# Reading a nanobody interface, edit by edit

The target is a DUF669 domain-containing protein from an Armatimonadota bacterium, possibly a single domain of it: MAMILTIQSTEPLPTGEYRVKLVELTTVDGKYGEQLRWKLEVAQGEYAGRTLTAFCSPSGNPASKCVRWVSALIGRPLQAGEQVDLATLVGKEARAVVIVKATPEGREVNSVQELLPLRPRPAREDATLLDD

The starting binder is a 124-residue nanobody: QVQLQESGGGLVQAGGSLRLSCAASEHIPGINYMGWFRQAPGKEREFVAAIDGDGVNTYYADSVKGRFTISRDNAKRTQYLQMSSLKPEDTAVYYCAAELDYDGGPYESDYDYWGQGTQVTVSS

Predicted structure:
Amino acid sequence: MAMILTIQSTEPLPTGEYRVKLVELTTVDGKYGEQLRWKLEVAQGEYAGRTLTAFCSPSGNPASKCVRWVSALIGRPLQAGEQVDLATLVGKEARAVVIVKATPEGREVNSVQELLPLRPRPAREDATLLDD
Amino acid sequence: QVQLQESGGGLVQAGGSLRLSCAASEHIPGINYMGWFRQAPGKEREFVAAIDGDGVNTYYADSVKGRFTISRDNAKRTQYLQMSSLKPEDTAVYYCAAELDYDGGPYESDYDYWGQGTQVTVSS
Repeated sequence: MAMILTIQSTEPLPTGEYRVKLVELTTVDGKYGEQLRWKLEVAQGEYAGRTLTAFCSPSGNPASKCVRWVSALIGRPLQAGEQVDLATLVGKEARAVVIVKATPEGREVNSVQELLPLRPRPAREDATLLDD
Repeated sequence: QVQLQESGGGLVQAGGSLRLSCAASEHIPGINYMGWFRQAPGKEREFVAAIDGDGVNTYYADSVKGRFTISRDNAKRTQYLQMSSLKPEDTAVYYCAAELDYDGGPYESDYDYWGQGTQVTVSS
């Protein structure tokens, strides 16, 4: 068995839209209370396997980032009174709008701006267009 | 480069009201929080209020709960702090701040962008 060490890239992903899979969703303590930490993995293309982290407050408000991102992963709008077991979201996919931006110190970083539901597919499954 | 600009400060009598505004010089994508802080002479800067980037959840220091309201106008890229029932203890320089949301970013860190501050003076 070969022991292989892969040197990971520290460059941010180029600004673009990526098909991602939710690989982890955990509760963390934030500065103003509980937050959800989303860990997303690029599912295909040149950057497949790269991960991105984002956060939101756990809010049931329909306008919230939390509800919008749950809705994107499920692939449909959520209804008033609906309950979602967040653990069931792991493994679901969405389109991530990812940008590169600079911190005040000038370091380039990624930010996940939004999650969107997957587009309706043509008769052939071919998601490479999302990476182009 | 992003600049935050506060306005609306001034002199007001105790029991009065003021509304502070904070405008960004350009769109800031990926805001985790917009916030207000204040610093009285000889004291450390303290948290006053925050609103998350989608404008949904708000947070307040105990000393201002029920008297101050933070809000955002997404169309104008402006946040506001409505201050009511003002007390002399609210006298301070008020600072607007923005915290970015980014991969590997510190959800427990300080804010990334700060305004220059606006003076609020509450006379008895």

Numbering is sequential along each chain, and residues belong to the binder unless marked as the target's. On one side of the site, a target loop presents Lys31 and Tyr32 to several binder aromatics and to Glu99. On the other, target strands spanning Ile99 to Gln113 meet the binding loops CDR1 and CDR3. CDR2 lies against the target stretch from Ser57 to Lys65.

All structures and binding effects here are computed, not measured, and may be mistaken. Each variant is made from and compared with the working design, the best one so far.

## Around target Tyr32 and the strands

Q: What is the expected affinity change for the Tyr59→Arg + Gly105→Tyr + Asp112→Gly variant?

A: A large decrease. In CDR2, Arg59 still lies against target Tyr32 but trades a hydrogen bond to target Ser57 for bonds to the backbone of target Tyr32 and Glu34. In CDR3, Tyr105 reaches target Phe55 as Tyr107 leaves it, and Gly112 nearly lets go of target Pro104. The salt bridge from Glu99 to target Lys31 also disappears, so the new contacts may come at the expense of better ones.

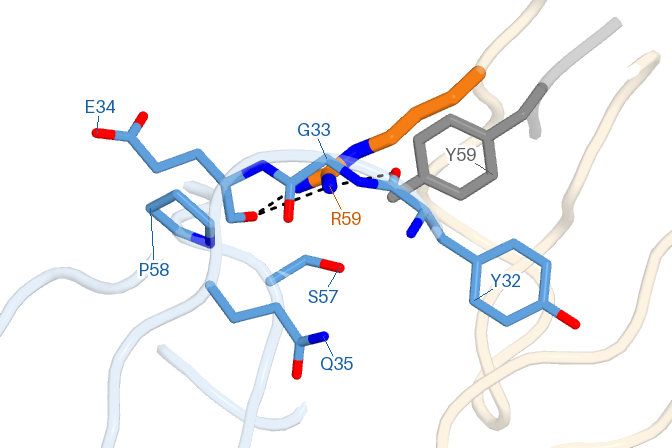
Tyr59→Arg, with the old side chain gray, the new one orange, and target residues including Tyr32, Glu34 and Ser57 blue. Throughout, dashed lines are the polar contacts of just the one model drawn; the description keeps to bonds found in a majority of the models.

Q: Does Tyr59→Trp + Leu100→Phe + Asp110→Leu bring about stronger binding than that of the working design?

A: No, predicted binding weakens. Trp59 keeps the contact with target Tyr32 but lacks tyrosine's hydroxyl and loses the bond to target Ser57. Phe100 extends beyond target Lys101 to target Thr103 and Val109, while position 110 still only grazes target Lys31. Pro29 and Gly30 lose their backbone hydrogen bonds to target Lys101, perhaps because the larger ring at 100 disturbs that lysine.

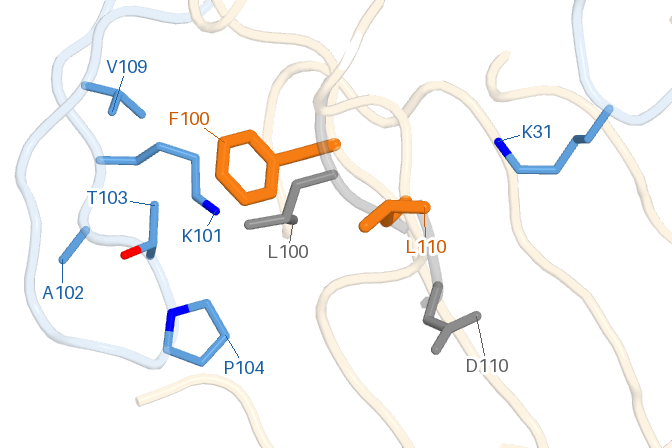
Leu100→Phe and Asp110→Leu with target Lys31, Lys101, Thr103 and Val109.

Q: Does Tyr33→Lys + Tyr59→Phe + Tyr102→Asp do anything to binding at all?

A: Yes, it is predicted to weaken it greatly. The variant cannot be placed reliably, so only the old contacts offer clues. Tyr33 in CDR1 normally rests on target Lys31 and Tyr32 and hydrogen-bonds to target Gln35; a lysine there could put like charges together. Phe59 lacks the hydroxyl for target Ser57, and Asp102 removes the ring covering target Thr103 and Val109.

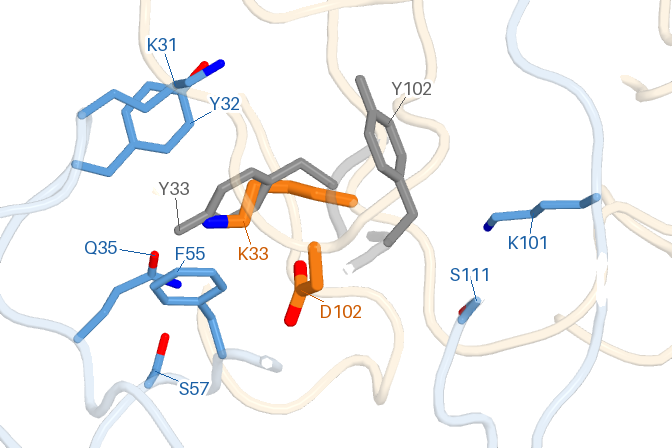
Tyr102→Asp and Tyr33→Lys, laid onto the working design's pose, with target Lys31, Tyr32, Gln35 and Lys101.

Q: How does Tyr33→Ala + Tyr102→Phe change binding to the target?

A: It erodes predicted binding severely. Again no trustworthy bound structure emerges. Phe102 keeps a ring that could cover target Thr103 and Val109, whereas Ala33 gives up both ring and hydroxyl. Position 33 is thus the likelier cause, although the two edits are not separated.

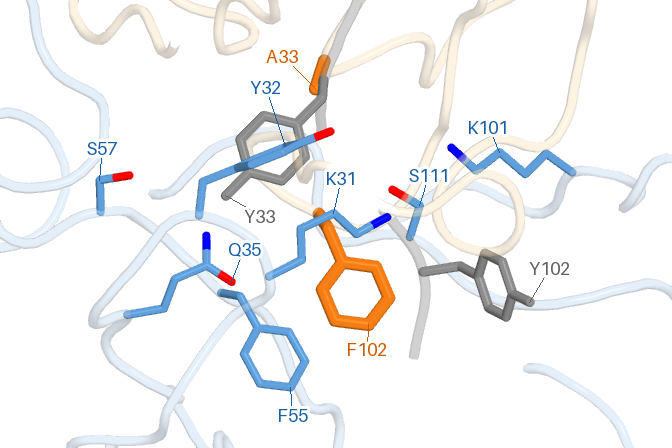
Tyr102→Phe and Tyr33→Ala, superimposed on the working design's pose, with target Lys31, Tyr32, Gln35 and Lys101.

Q: How does Asp103→Glu + Tyr107→Ser + Glu108→Pro rate as a modification to binding?

A: Harmful, by prediction. Glu103 stays against target Leu52 and Asn110, but the longer side chain loses aspartate's hydrogen bond to the backbone of target Thr53. Ser107 gives up the packing against target Val28, Asp29 and Phe55. The backbone at 107, 108 and 110 now bonds to target Lys31 in place of Ser109, a rearrangement of CDR3 that apparently does not repay the losses.

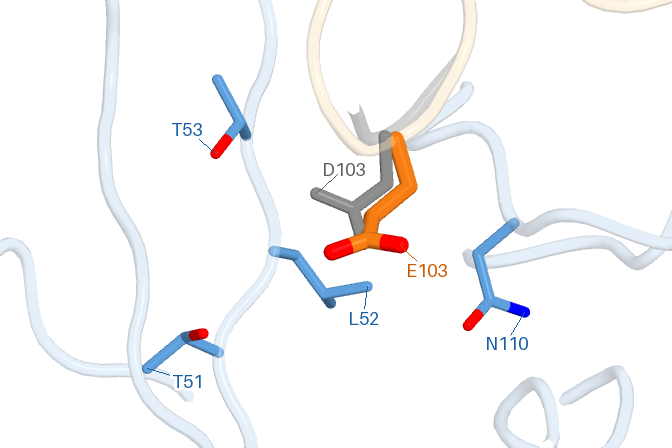
Asp103→Glu beside target Thr51, Leu52, Thr53 and Asn110.

## CDR1 and its neighbouring loops

Q: What affinity change is expected for Gly30→Gln + Tyr107→Val?

A: An increase. Gln30 keeps the backbone bond to target Lys101 and adds a side chain that lies along target Ser111, Val112 and Gln113, hydrogen-bonding to the backbone of target Val112. An amide is a natural partner for exposed strand backbone. The smaller Val107 leaves target Asp29 but still meets the hydrophobic target Val28 and Phe55, and Asn32 gains a bond to target Gln35. Either edit could be responsible, and both enter the working design.

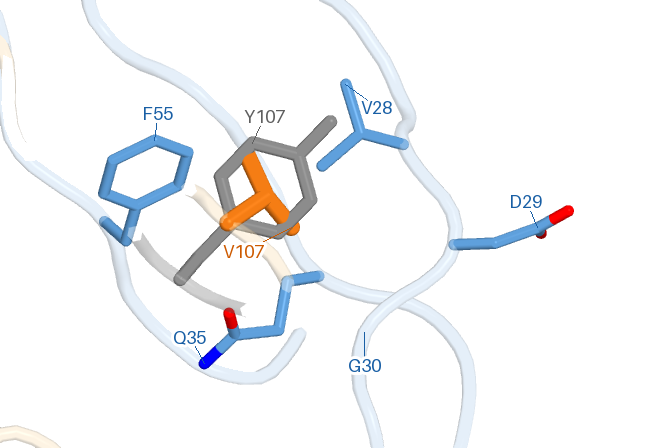
Tyr107→Val with target Val28, Asp29, Gln35 and Phe55.

Q: Does Asn32→Asp + Asn57→Phe + Glu108→Leu bind more strongly than the working design?

A: No, modelled binding weakens sharply, and the bound arrangement is uncertain. Asp32 puts a charge where a neutral amide bonds to target Gln35. Phe57 adds bulk where asparagine only brushes target Ser57 and Ser59, and Leu108 replaces a glutamate at the fringe of target Asp29 and Lys31. These contacts do not identify a culprit.

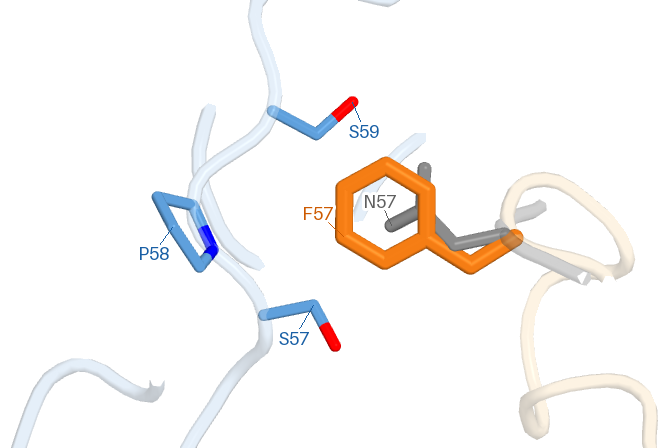
Asn57→Phe near target Ser57, Pro58 and Ser59.

Q: Does Tyr33→Ser + Ser109→Asn + Tyr113→Asn have any effect on binding?

A: Yes, it greatly weakens computed binding. Ser33 scarcely reaches target Tyr32 and loses target Lys31 and Gln35. Position 109 loses its backbone bond to target Lys31, and Asn113 keeps little of tyrosine's contact with target Pro104. Pro29 also comes away from target Ile99 and Lys101, suggesting that the disturbance spreads along CDR1.

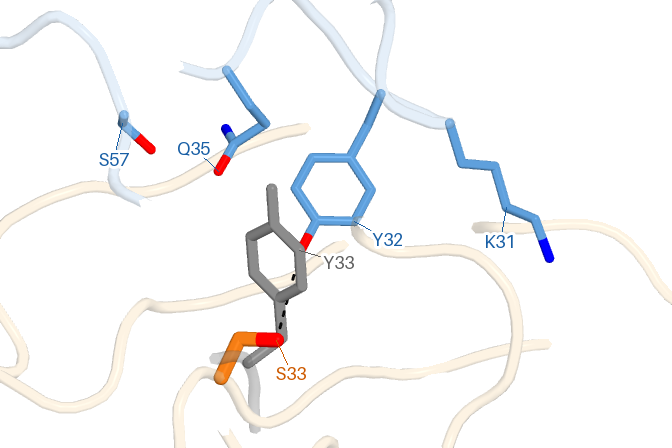
Tyr33→Ser with target Lys31, Tyr32, Gln35 and Ser57.

Q: Briefly, how does Asn32→His change binding?

A: It boosts predicted binding. Histidine hydrogen-bonds to target Gln35 just as asparagine does. Nearby, Val107 gains contact with that glutamine, while Tyr111 loses contact with target Lys31. The ring may hold the glutamine in a better position, but the contacts do not clearly explain the gain. His32 is carried forward.

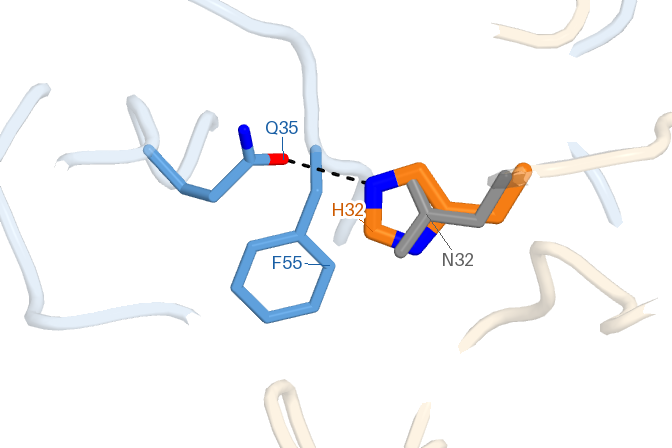
Asn32→His beside target Gln35 and Phe55.

Q: How would you rate Tyr33→Glu + Asp112→Val as a change to binding?

A: Very harmful, the prediction says. Glu33 still touches target Tyr32 but loses target Lys31 and the bond to target Gln35, and it forms no salt bridge with the lysine. Val112 keeps the contact with target Pro104. Asp54 gains a salt bridge to target Arg68, yet Pro29 slips off target Ile99 and Gln30 loses its bond to target Lys101. Tyr33 plausibly helps seat all of CDR1.

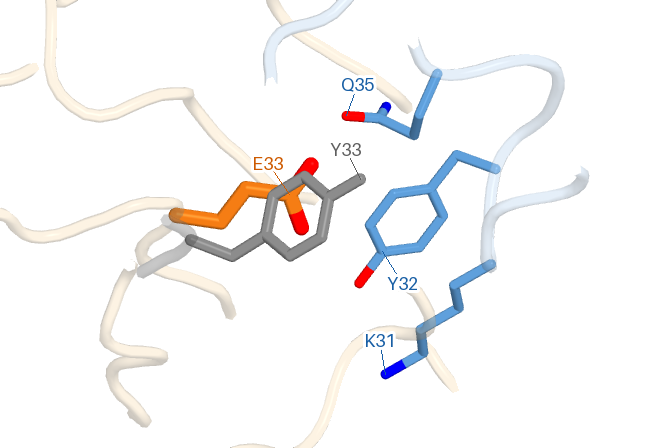
Tyr33→Glu with target Lys31, Tyr32 and Gln35.

## CDR2 and the wider binding face

Q: What is the expected affinity change for Asp52→Thr + Val56→Phe + Asn57→Ser?

A: None to speak of. Thr52 loses aspartate's hydrogen bond to target Ser57, Phe56 covers target Asn61, Ala63 and Ser64 as valine does, and binder position 57 remains marginal. This part of CDR2 seems tolerant, though opposing effects could cancel. The working design stays as it is.

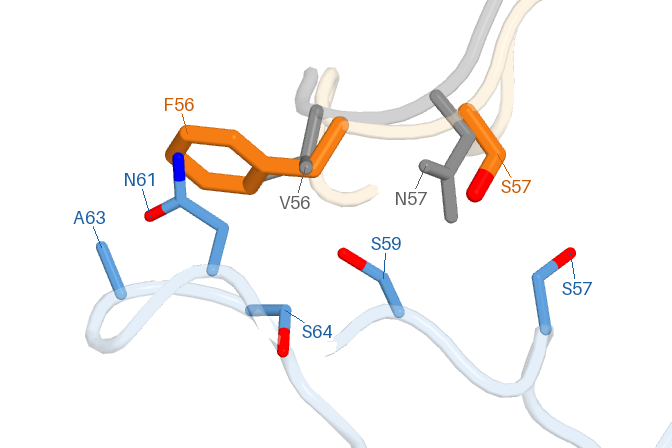
Val56→Phe and Asn57→Ser with target Ser57, Ser59, Asn61, Ala63 and Ser64.

Q: Does Glu99→Tyr + Asp112→Val give stronger binding than the working design?

A: No, predicted binding falls steeply. Tyr99 lies against target Lys31 but cannot replace glutamate's charge pairing, and Val112 hardly meets target Pro104. Pro29 and Gln30 lose their backbone bonds to target Lys101, although His32 gains target Phe55 and Cys56. The missing salt bridge is a reasonable suspect, but Val112 may contribute.

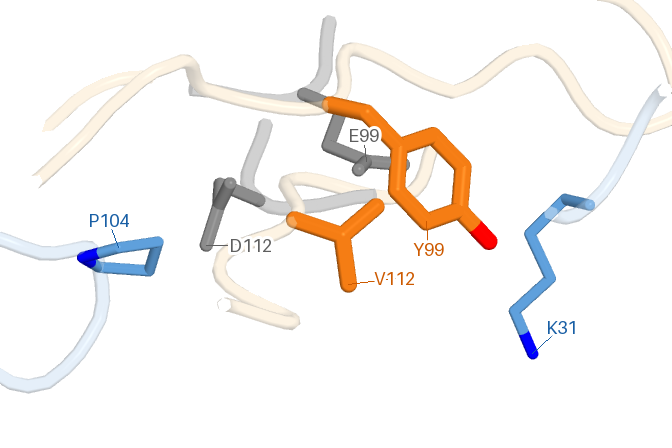
Glu99→Tyr and Asp112→Val with target Lys31 and Pro104.

Q: Does Ala50→Asp + Tyr102→Asn alter binding at all?

A: Yes, it is expected to weaken it greatly. No dependable placement results. Ala50 normally sits against target Tyr32, where a partly buried carboxylate could be costly, and Asn102 removes the broad ring over target Thr103 and Val109. Either change might unseat the binder.

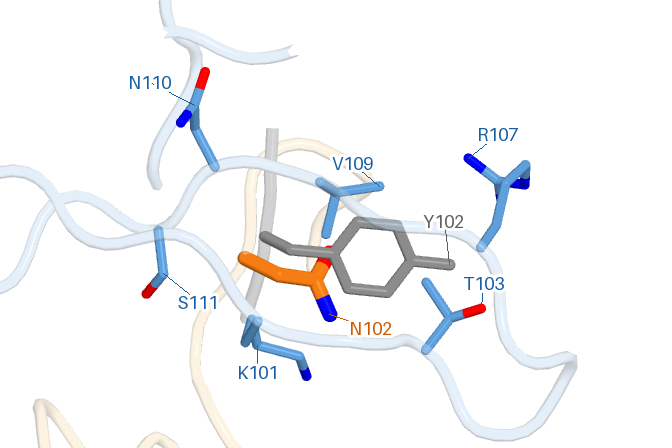
Tyr102→Asn with target Lys101, Thr103, Arg107 and Val109.

Q: In short, what does Gln30→Gly + Asn57→Pro + Glu108→Pro do to binding?

A: It erodes modelled binding badly, leaving the geometry unresolved. Gly30 removes the side chain that lies along target Ser111 to Gln113, and Pro108 replaces a glutamate now touching target Gly30. Glycine at 30 and proline at 108 each appear earlier in designs with a defined interface. Suspicion therefore falls on Pro57, which could distort the CDR2 backbone, or on the combination.

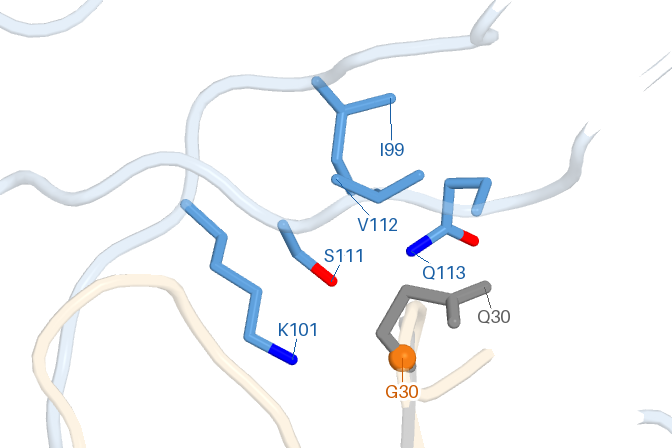
Gln30→Gly with target Ile99, Lys101, Ser111, Val112 and Gln113.

## CDR3 beside target Lys31

Q: How does Pro106→Asn + Glu108→Leu + Ser109→Gly rate as a modification?

A: Beneficial, by prediction. Position 106 has no lasting target contact before or after. Leu108 rests on target Lys31 as well as target Gly30, plausibly using the lysine's hydrocarbon stem, and Gly109 keeps the backbone bond to that lysine. Val107 shifts from target Val28 to target Gly30, while Asp101 gains contact with target Ala54 and a bond to the backbone of target Phe55. Removing proline and adding glycine may let CDR3 settle more closely. All three edits are carried forward, with no way to divide the credit.

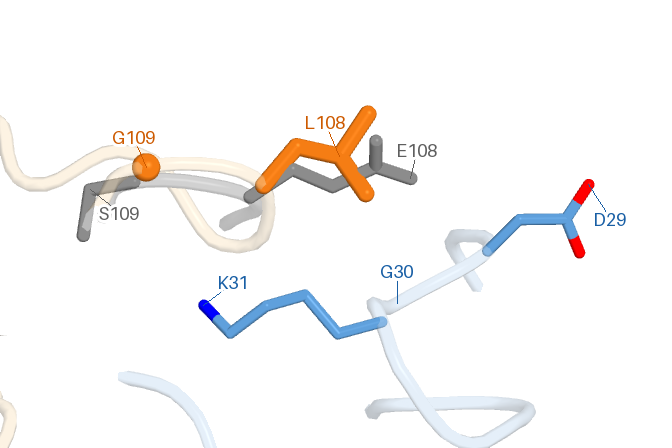
Glu108→Leu and Ser109→Gly beside target Asp29, Gly30 and Lys31.

Q: What affinity change is expected for the Gly109→Tyr variant?

A: A decrease. Tyr109 keeps the backbone bond to target Lys31, but its ring adds no contact. Leu100 comes off target Lys101, Asp101 loses its backbone bond to the same lysine, and Val107 leaves target Gly30. Bulk here probably bends the loop away from its preferred shape, so Gly109 stays.

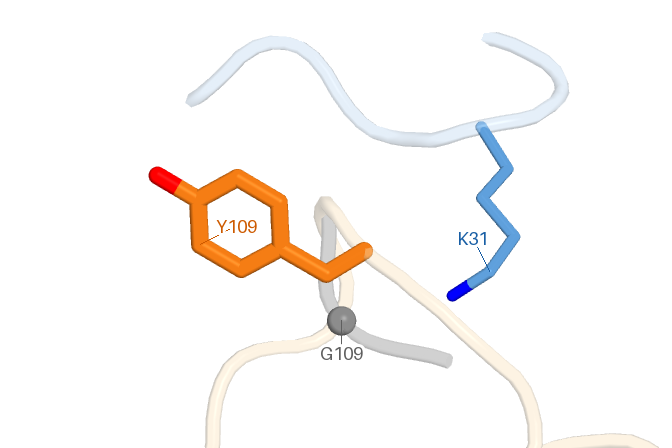
Gly109→Tyr beside target Lys31.

## The whole interface

The best design carries Gly30→Gln + Asn32→His + Pro106→Asn + Tyr107→Val + Glu108→Leu + Ser109→Gly. It is predicted to bind far better than the starting nanobody, with a confidently modelled interface.

Its sequence is: QVQLQESGGGLVQAGGSLRLSCAASEHIPQIHYMGWFRQAPGKEREFVAAIDGDGVNTYYADSVKGRFTISRDNAKRTQYLQMSSLKPEDTAVYYCAAELDYDGGNVLGDYDYWGQGTQVTVSS

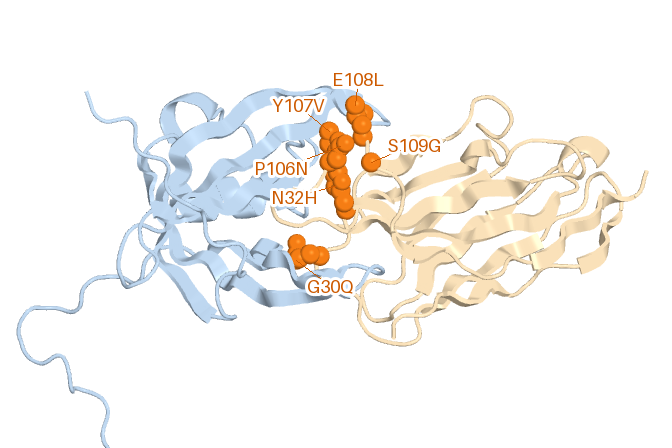
The final complex, with the target pale blue, the binder pale orange, and side chains that differ from the start as orange spheres.

In CDR1, the predictions favor glutamine at 30 to reach the target strand, histidine at 32 beside target Gln35, and tyrosine at 33 against target Lys31 and Tyr32. Only the histidine's benefit is shown in isolation. Every variant replacing Tyr33 fares far worse, though each also carries other edits.

In CDR2, the favored designs keep a small Ala50 and a hydrogen-bonding Tyr59 against target Tyr32. In CDR3, they keep Glu99 and Asp101 paired with target Lys31 and Lys65, Tyr102 over target Thr103 and Val109, and the short Asp103 at target Thr53. Aliphatic residues at 107 and 108, followed by glycine at 109, appear to suit the target's Lys31 loop.

The predictions argue against stripping those tyrosines or acids, adding bulk at 109, or loosening the backbone bonds to target Lys101. A new local contact is of little predicted value when established contacts elsewhere are lost with it.